The surface that this nanobody covers on small ribosomal subunit protein uS17c is built mostly from β-strands. Exposed hydrophobic side chains lie among polar ones and stretches of accessible backbone.

Target sequence: MHTKYTIGKVISNKMHKTITVAVNNKISHSKYKKIITKTNKYYAHDENNECHIGDIVKIQPHRPISKKKRWIFIQKILEK

Starting nanobody sequence: QVQLQESGGGLVQPGGSLRLSCAASGRTVSDSLVSWFRQAPGKEREFVAVAIFRKGQTFYADSVQGRFTVSRDDAKNTVYLQMNSLKPEDTAVYYCAIAPDPSSNIELRYWGQGTQVTVSA

Co-folded model of the target and the binder:
Amino acid sequence: MHTKYTIGKVISNKMHKTITVAVNNKISHSKYKKIITKTNKYYAHDENNECHIGDIVKIQPHRPISKKKRWIFIQKILEK
Amino acid sequence: QVQLQESGGGLVQPGGSLRLSCAASGRTVSDSLVSWFRQAPGKEREFVAVAIFRKGQTFYADSVQGRFTVSRDDAKNTVYLQMNSLKPEDTAVYYCAIAPDPSSNIELRYWGQGTQVTVSA
């Protein structure tokens, strides 16, 4: 477990109770102040199918719910 | 305990730029989740941008993506919203809000009083 949580943007909700979340981070590459963006995609469990594409969400690591689904949806940050 | 003061609003022509400031006290902005919201007359408050500085993460509403940029100055404990290519529909009161511990339940507990941005058509 590399973090207790991360924030990301929902990019797919096509699968039942499953969202795909894009997580981007700016990382200092060297001490000479080069900054790069690293983007990872995660599958997270959305028990109530409440997330929509574009939502900004908090997700947490969880024991695998399926082979690829090792995160759970916790809350929307940008719910309207 | 935590106090936020927005500034930098004003009247600007379409296509113009403004930089809003959110000066914080009582909590370090770099340890917090800081978000910008706006509310136009007769409309619900809407999300504009959010930054989670410890994670190096920023996200923007689709309506402002590519035109607005969030940044910070740690020495001044201040968050900025750089607004470029402004449109009449950007006219609103802009608020900053802070969730001081994003590792727990994220709650935007502290809000500034807002700063008016008017983009005249």
């Amino acid at each position: 477990m590399h973090t207790k949580y991360t924030i990301g943007k929902v990019i797919s909700n096509k699968m039942h109770k499953t969202i795909t979340v894009a997580v981007n981070n700016k990382i200092s590459h060297s001490k000479y102040k080069k900054i790069i963006t690293k983007t990872n995609k995660y599958y997270a469990h959305d028990e109530n199918n409440e997330c929509h594409i574009g939502d900004i969400v908090k997700i947490q690591p969880h024991r695998p719910i399926s082979k690829k689904k090792r995160w759970i949806f916790i809350q929307k940050i940008l719910e309207k | 305990q935590v106090q936020l003061q927005e500034s930098g609003g004003g009247l600007v022509q379409p296509g113009g730029s403004l930089r809003l400031s959110c000066a914080a006290s009582g909590r370090t902005v770099s340890d917090s989740l800081v978000s910008w919201f706006r509310q136009a007359p007769g409309k619900e408050r809407e999300f504009v941008a959010v930054a989670i500085f410890r994670k190096g993460q920023t996200f923007y509403a689709d309506s402002v993506q590519g035109r607005f940029t969030v940044s910070r100055d740690d020495a001044k404990n201040t968050v900025y919203l750089q607004m470029n290519s402004l449109k009449p529909e950007d006219t609103a009161v802009y608020y900053c809000a802070i969730a001081p511990d994003p590792s727990s339940n994220i709650e935007l507990r502290y809000w500034g009083q807002g700063t008016q941005v008017t983009v005249s058509a």

Residues are numbered sequentially along each chain, not by an antibody scheme. All structures and binding effects described here are computed, not measured.

In the starting complex, the binder's CDR2 loop lies over target residues Tyr5 to Lys9 and Asn24 to Lys26. CDR3 reaches target Tyr5, Lys58, Gln75 and Ile77, while CDR1 and the framework also meet target Ile77 and Leu78, respectively. Each design is made from, and compared with, the best sequence so far, called the baseline.

## Design 1: position 56

Introduced into the starting nanobody, Gly56 to Ser produces no net change in predicted binding. The CDR2 glycine forms a backbone-to-backbone hydrogen bond with target Lys26, whereas serine only grazes target Asn24, Asn25 and Lys26. That bond appears dispensable. The baseline is unchanged.

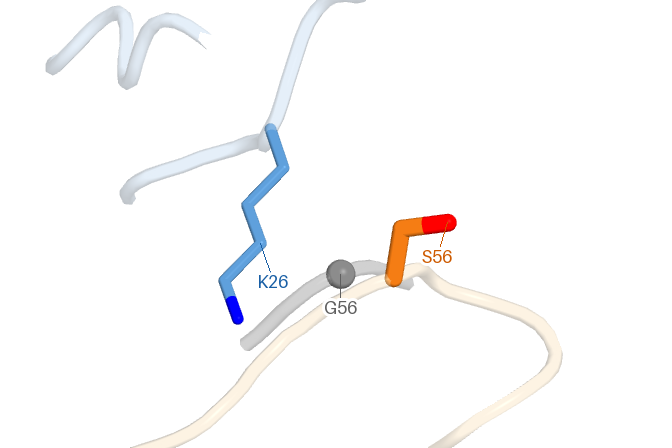
Gly56 to Ser beside target Lys26, with the old side chain in gray, the new one in orange and the target in blue. Each close-up shows one of several predicted models, with close polar atoms joined by dashes; the discussion ignores those that don't recur across predictions.

## Design 2: position 56

Following Gly56 to Thr, predicted affinity is maintained. Threonine, like glycine, hydrogen bonds to the backbone of target Lys26. The site evidently has room for a small polar side chain but offers little reward for one, and the substitution is not kept.

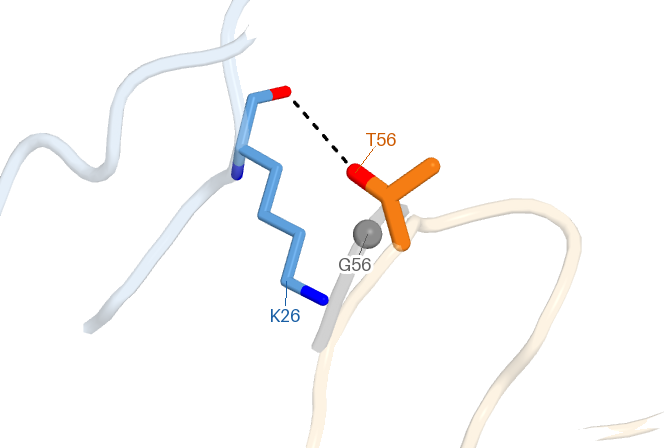
Gly56 to Thr beside target Lys26.

## Design 3: positions 33, 56, 103 and 105

Together, Leu33 to Glu, Gly56 to Ser, Ser103 to Thr and Asn105 to Gln are predicted to render the binder far less potent. No reliable binding orientation emerges, so new contacts cannot be read. Leu33 in CDR1 normally rests against target Ile77, and a charge would suit that greasy neighbor poorly, but its effect is not isolated. The set is discarded.

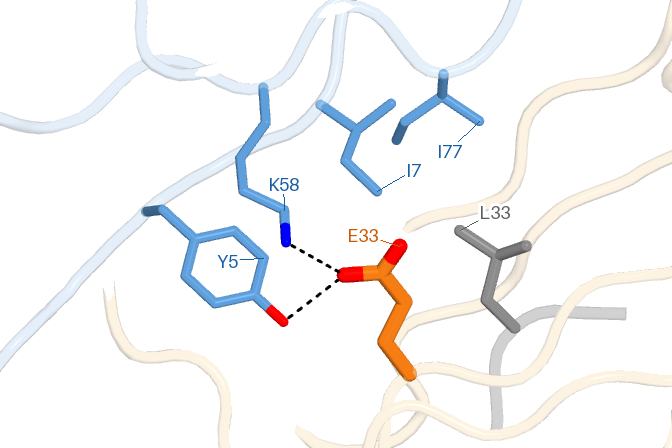
Leu33 to Glu, with target Tyr5, Ile7, Lys58 and Ile77.

## Design 4: positions 55, 56, 103 and 106

Introducing Lys55 to Glu, Gly56 to Ala, Ser103 to Asn and Ile106 to Arg lowers predicted affinity. The binder's placement is again uncertain. In the baseline, Lys55 and Ser103 lie against target Tyr5, and Ile106 against target Lys58, Gln75 and Ile77. Arginine at 106 could be repelled by that lysine, although any of the four changes may contribute. None is kept.

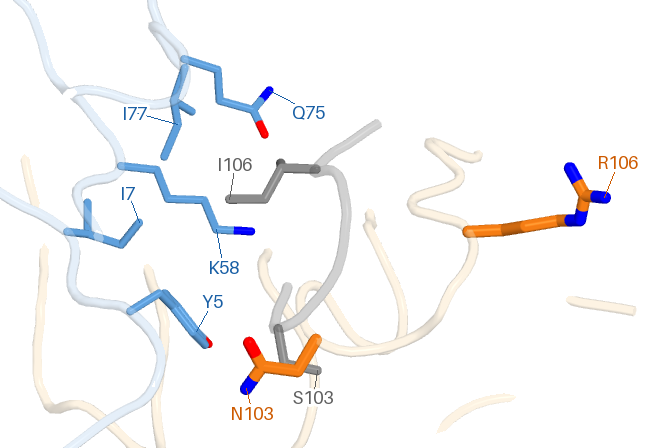
Ile106 to Arg and Ser103 to Asn, laid onto the earlier design's pose, with target Tyr5, Ile7, Lys58, Gln75 and Ile77.

## Design 5: position 33

Evaluated computationally, Leu33 to Ile looks like a step down. Isoleucine still contacts target Ile77, but the binder shifts. Its Asp101 gains a hydrogen bond to target Tyr5, while Gln57 loses one to target Thr6, and Ser104 and Ile106 lose their hold on target Lys58. Branching closer to the backbone may change how the whole binder sits. Leu33 stays.

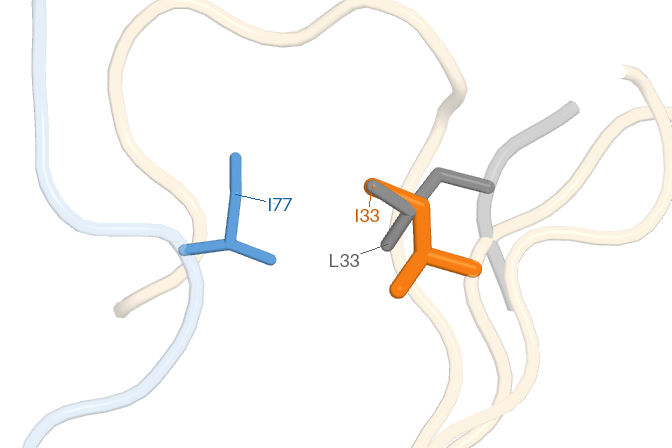
Leu33 to Ile against target Ile77.

## Design 6: positions 55, 56, 103 and 105

Introduced into the baseline, Lys55 to Leu, Gly56 to Thr, Ser103 to Asp and Asn105 to Arg produce a gain in predicted binding. Leu55 gives up lysine's hydrogen bonds to target Thr3, Tyr5 and Asn25 but still leans on the tyrosine. Asp103 keeps serine's packing against that same residue and adds a hydrogen bond to it. Thr56 only brushes target Lys26, and Arg105, like the asparagine before it, scarcely reaches target Lys58 and Gln75.

A nonpolar partner for the ring of target Tyr5 and a polar one for its hydroxyl could explain the gain, but no single substitution can be credited. All four enter the baseline.

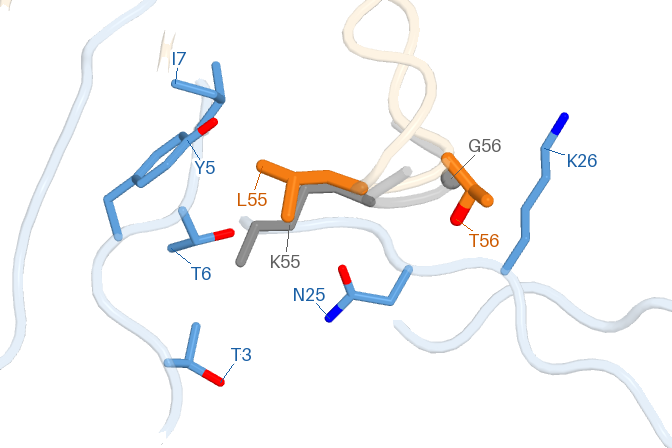
Lys55 to Leu and Gly56 to Thr, with target Thr3, Tyr5, Thr6, Ile7, Asn25 and Lys26.

## Design 7: position 59

Following Phe59 to Tyr, predicted affinity increases. The CDR2 phenylalanine covers target Ile7, Gly8 and Ile56. Tyrosine retains these contacts, extends them to target Lys9 and Asn24, and hydrogen bonds to the backbone of target Ile7 and Asn24. The binder's Phe47 also gains contact with target Ile56. The added hydroxyl seems well placed to satisfy backbone groups without sacrificing the ring's packing. Tyr59 is carried forward.

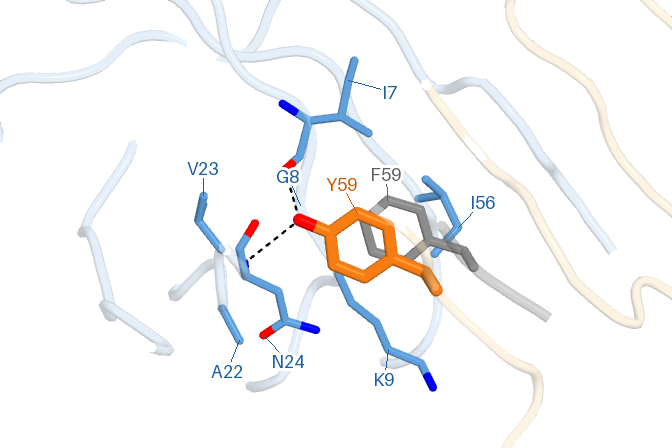
Phe59 to Tyr, with target Ile7, Gly8, Lys9, Asn24 and Ile56.

## Design 8: position 108

Leu108 to Phe is expected to leave the binder about equally potent. Either CDR3 side chain rests on target Leu78. Elsewhere, Arg105 gains packing with target Gln75 and Asp103 loses it with target Tyr5. The larger hydrophobe appears to be accommodated without benefit, so Leu108 remains.

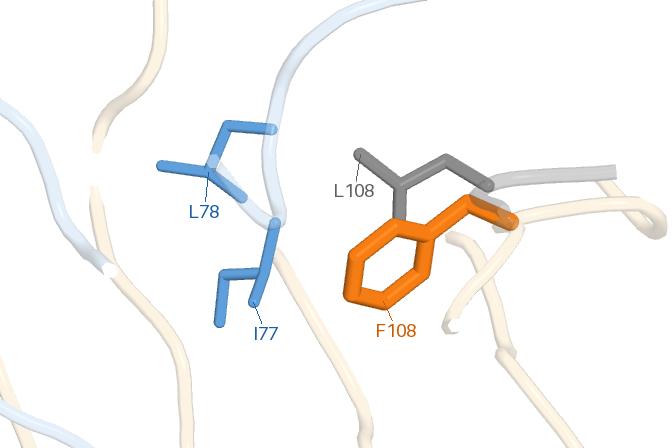
Leu108 to Phe beside target Ile77 and Leu78.

## Design 9: position 59

Introducing Tyr59 to Ser lowers predicted affinity. Tyrosine's broad packing and backbone hydrogen bonds give way to glancing contact with target Lys9 and Ile56. The binder's Val50, Ile52 and Gln57 find new contacts, apparently without making up the loss. Serine has a hydroxyl too, but presumably needs the ring's length to deliver it. Tyr59 stays.

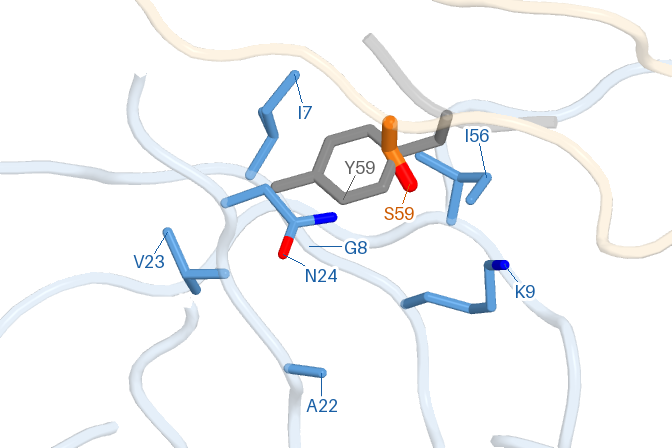
Tyr59 to Ser, with target Ile7, Gly8, Lys9, Asn24 and Ile56.

## Design 10: positions 33, 55, 59 and 104

In the computed comparison, Leu33 to Val, Leu55 to Arg, Tyr59 to Arg and Ser104 to Glu look like a large step down. No dependable complex is obtained. The replaced residues touch target Ile77, Tyr5, the patch around Ile7, and Lys58, respectively. Disturbing so many sites, three of them with new charges, may be more than the interface can absorb. The baseline stands.

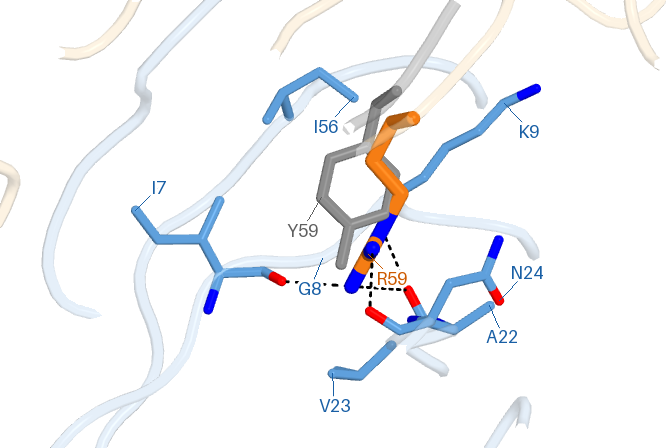
Tyr59 to Arg, with target Ile7, Gly8, Lys9, Asn24 and Ile56.

## Design 11: positions 52, 59, 102 and 103

Introduced into the baseline, Ile52 to Leu, Tyr59 to Glu, Pro102 to Arg and Asp103 to Tyr produce a loss in predicted binding. Leu52 keeps contact with target Ile7 and adds Tyr5. Glu59 hydrogen bonds to target Asn24 but no longer engages target Ile7. Arg102 lies against target His2, without proline's backbone bonds to target Tyr5 and Lys58. Tyr103 forms a backbone bond to target Lys58 but lacks aspartate's contacts with Tyr5.

Losing the ring at 59 is a plausible cause, given the serine result, though the effects cannot be separated. None of these substitutions is adopted.

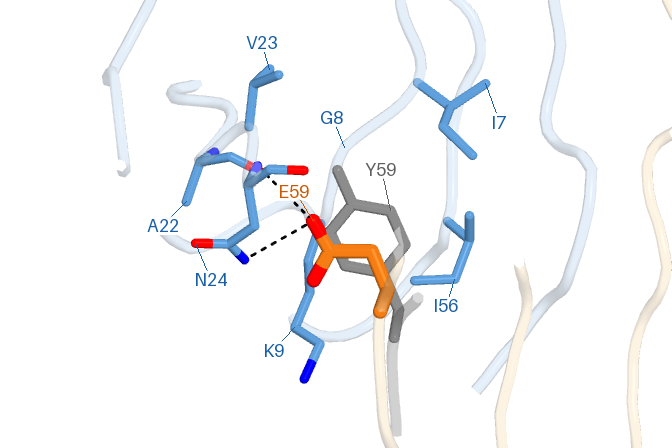
Tyr59 to Glu, with target Ile7, Gly8, Lys9, Asn24 and Ile56.

## Design 12: position 57

Following Gln57 to Leu, predicted affinity decreases. The CDR2 glutamine hydrogen bonds to target Thr6 and the backbone of target Ile7 and Asn24, while also packing on Ile7. Leucine touches target Ile7, Val23 and Asn25 but makes none of those bonds. It probably covers polar groups without giving them a partner. Gln57 is retained.

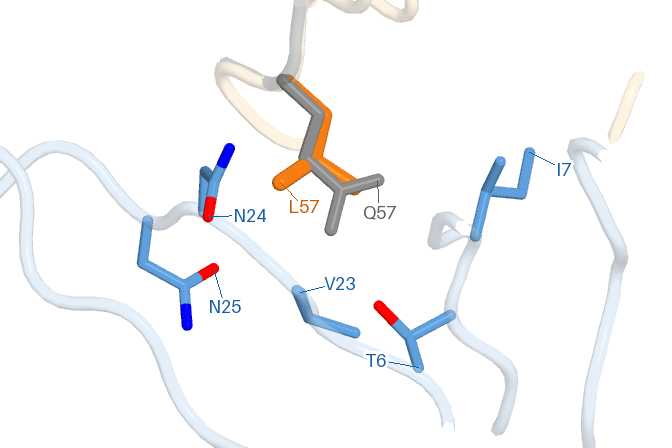
Gln57 to Leu, with target Thr6, Ile7, Val23, Asn24 and Asn25.

## Design 13: position 102

Pro102 to Ile is predicted to render the binder more potent. Both CDR3 residues make backbone hydrogen bonds to target Tyr5 and Lys58, so direct contacts do not explain the gain. Elsewhere, Leu55 now reaches target Ile7, and Asp103 stops packing against target Tyr5. Isoleucine may let the loops settle more favorably. It joins the baseline.

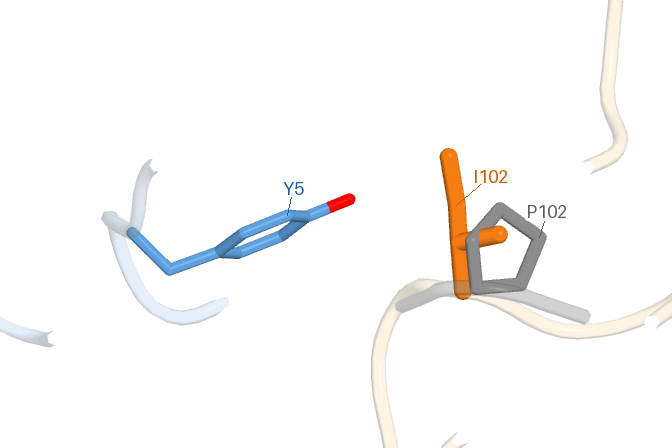
Pro102 to Ile beside target Tyr5.

## Design 14: position 106

Introducing Ile106 to Ala lowers predicted affinity. Alanine preserves the backbone hydrogen bond to target Gln75 and contact with target Ile77, but no longer reaches target Lys58. A lysine's long hydrocarbon stem is a useful packing surface, and a methyl group seems too small to bridge it and the neighboring isoleucine. Ile106 stays.

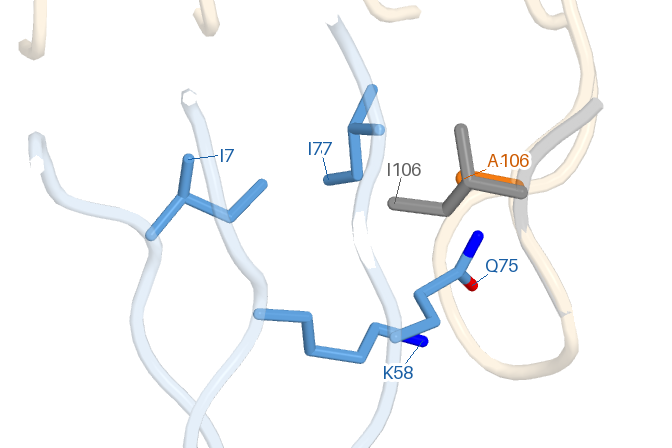
Ile106 to Ala, with target Ile7, Lys58, Gln75 and Ile77.

## Design 15: positions 56, 59, 102 and 103

By computation, the combination of Thr56 to Gly, Tyr59 to Phe, Ile102 to Pro and Asp103 to Ser looks like a major downgrade. Each restores a starting residue. Position 56 loses its hydrogen bond to target Lys26, position 59 its bonds to target Ile7 and Asn24, and positions 102 and 103 their bonds to target Tyr5. The binder's Leu33, Val50 and Leu55 also lose hydrophobic contacts.

The result agrees with the separate gains from Tyr59 and Ile102, but does not establish what Thr56 or Asp103 contributes. The baseline keeps all four.

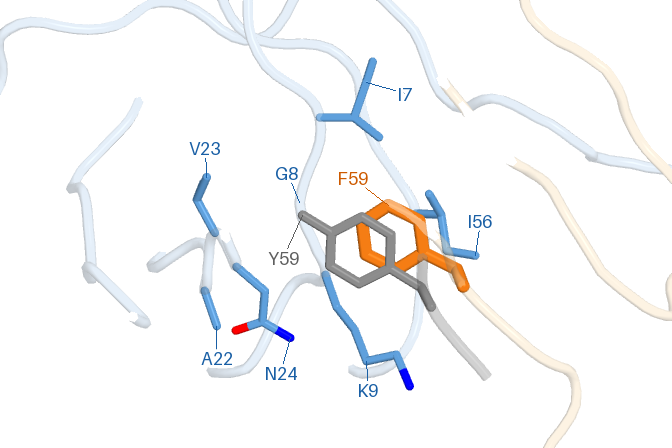
Tyr59 to Phe, with target Ile7, Gly8, Lys9, Asn24 and Ile56.

## Design 16: position 102

Introduced into the baseline, Ile102 to Val produces a loss in predicted binding. Valine keeps the backbone bond to target Tyr5 but not the one to target Lys58, and neighboring Asp103 loses its hydrogen bond to the tyrosine. Since valine, like proline, fares less well, isoleucine's particular size and shape may help position CDR3. Ile102 remains.

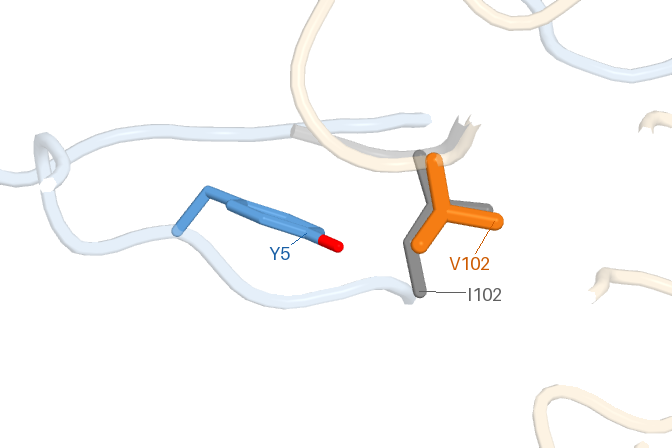
Ile102 to Val beside target Tyr5.

## Design 17: position 55

Following Leu55 to Thr, predicted affinity decreases. Leucine spans target Tyr5 and Ile7, whereas threonine makes no lasting contact. The binder's Gln57 and Thr58 gain hydrogen bonds to target Asn24, but Leu33, Gln57 and Ile102 each lose a contact. A short polar side chain probably cannot reach across this nonpolar patch. Leu55 stays.

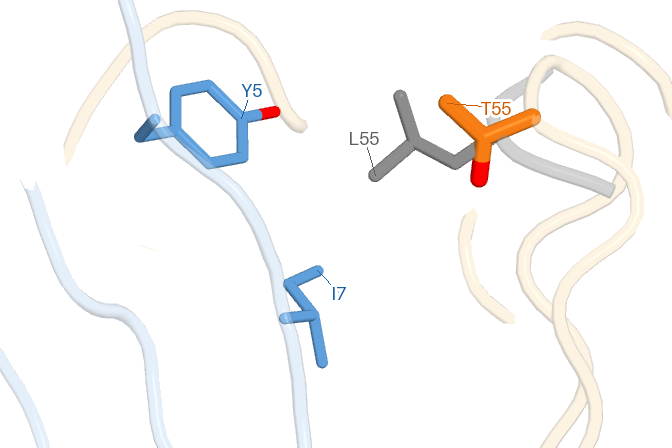
Leu55 to Thr, with target Tyr5 and Ile7.

## Design 18: position 104

Ser104 to Thr is expected to render the binder less potent. The backbone hydrogen bond from this CDR3 position to target Lys58 survives, and the only lost contact is between the binder's Val50 and target Leu78. The local contacts offer no clear explanation. Ser104 is retained.

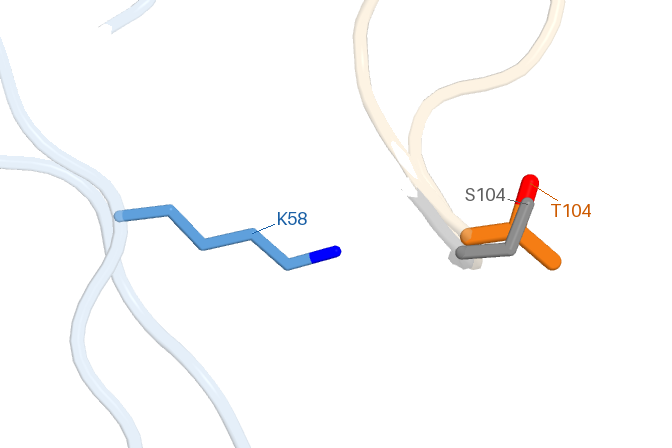
Ser104 to Thr beside target Lys58.

## The resulting nanobody

The best sequence overall is design 13, which carries Lys55 to Leu, Gly56 to Thr, Phe59 to Tyr, Pro102 to Ile, Ser103 to Asp and Asn105 to Arg. It is predicted to bind far better than the starting nanobody, with a confidently modelled interface.

Final sequence: QVQLQESGGGLVQPGGSLRLSCAASGRTVSDSLVSWFRQAPGKEREFVAVAIFRLTQTYYADSVQGRFTVSRDDAKNTVYLQMNSLKPEDTAVYYCAIAPDIDSRIELRYWGQGTQVTVSA

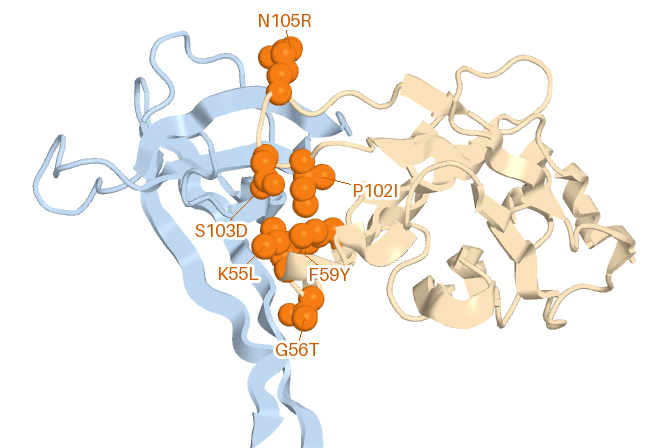
The whole final complex, with the target in pale blue, the binder in pale orange and side chains that differ from the start as orange spheres.

## What the target asks of a binder

Around target Ile7, the predictions favor side chains that combine packing with hydrogen bonds to the exposed backbone: tyrosine at binder position 59 and glutamine at 57. Leucine at 55 covers target Tyr5 and Ile7, and aspartate at 103 offers that tyrosine a polar partner, although its individual value is untested. In CDR3, isoleucine at 102 and serine at 104 are preferred where the loop's backbone meets target Tyr5 and Lys58.

Toward target Ile77 and Leu78, the predictions favor hydrophobes: leucine at 33, isoleucine at 106, and leucine or phenylalanine at 108. The binder's Phe37, Phe47 and Val50 add to this packing, and its Asp62 forms a salt bridge with target Lys9. Position 56 accepts glycine, serine or threonine.

The changes to avoid are shortening the side chains at 55, 59, 102 or 106, removing the polar groups at 57 or 59, and adding a branch next to the backbone at 33 or 104. Designs that put new charges at the hydrophobic positions 33, 59 or 106 also fare poorly in the predictions, though always alongside other substitutions.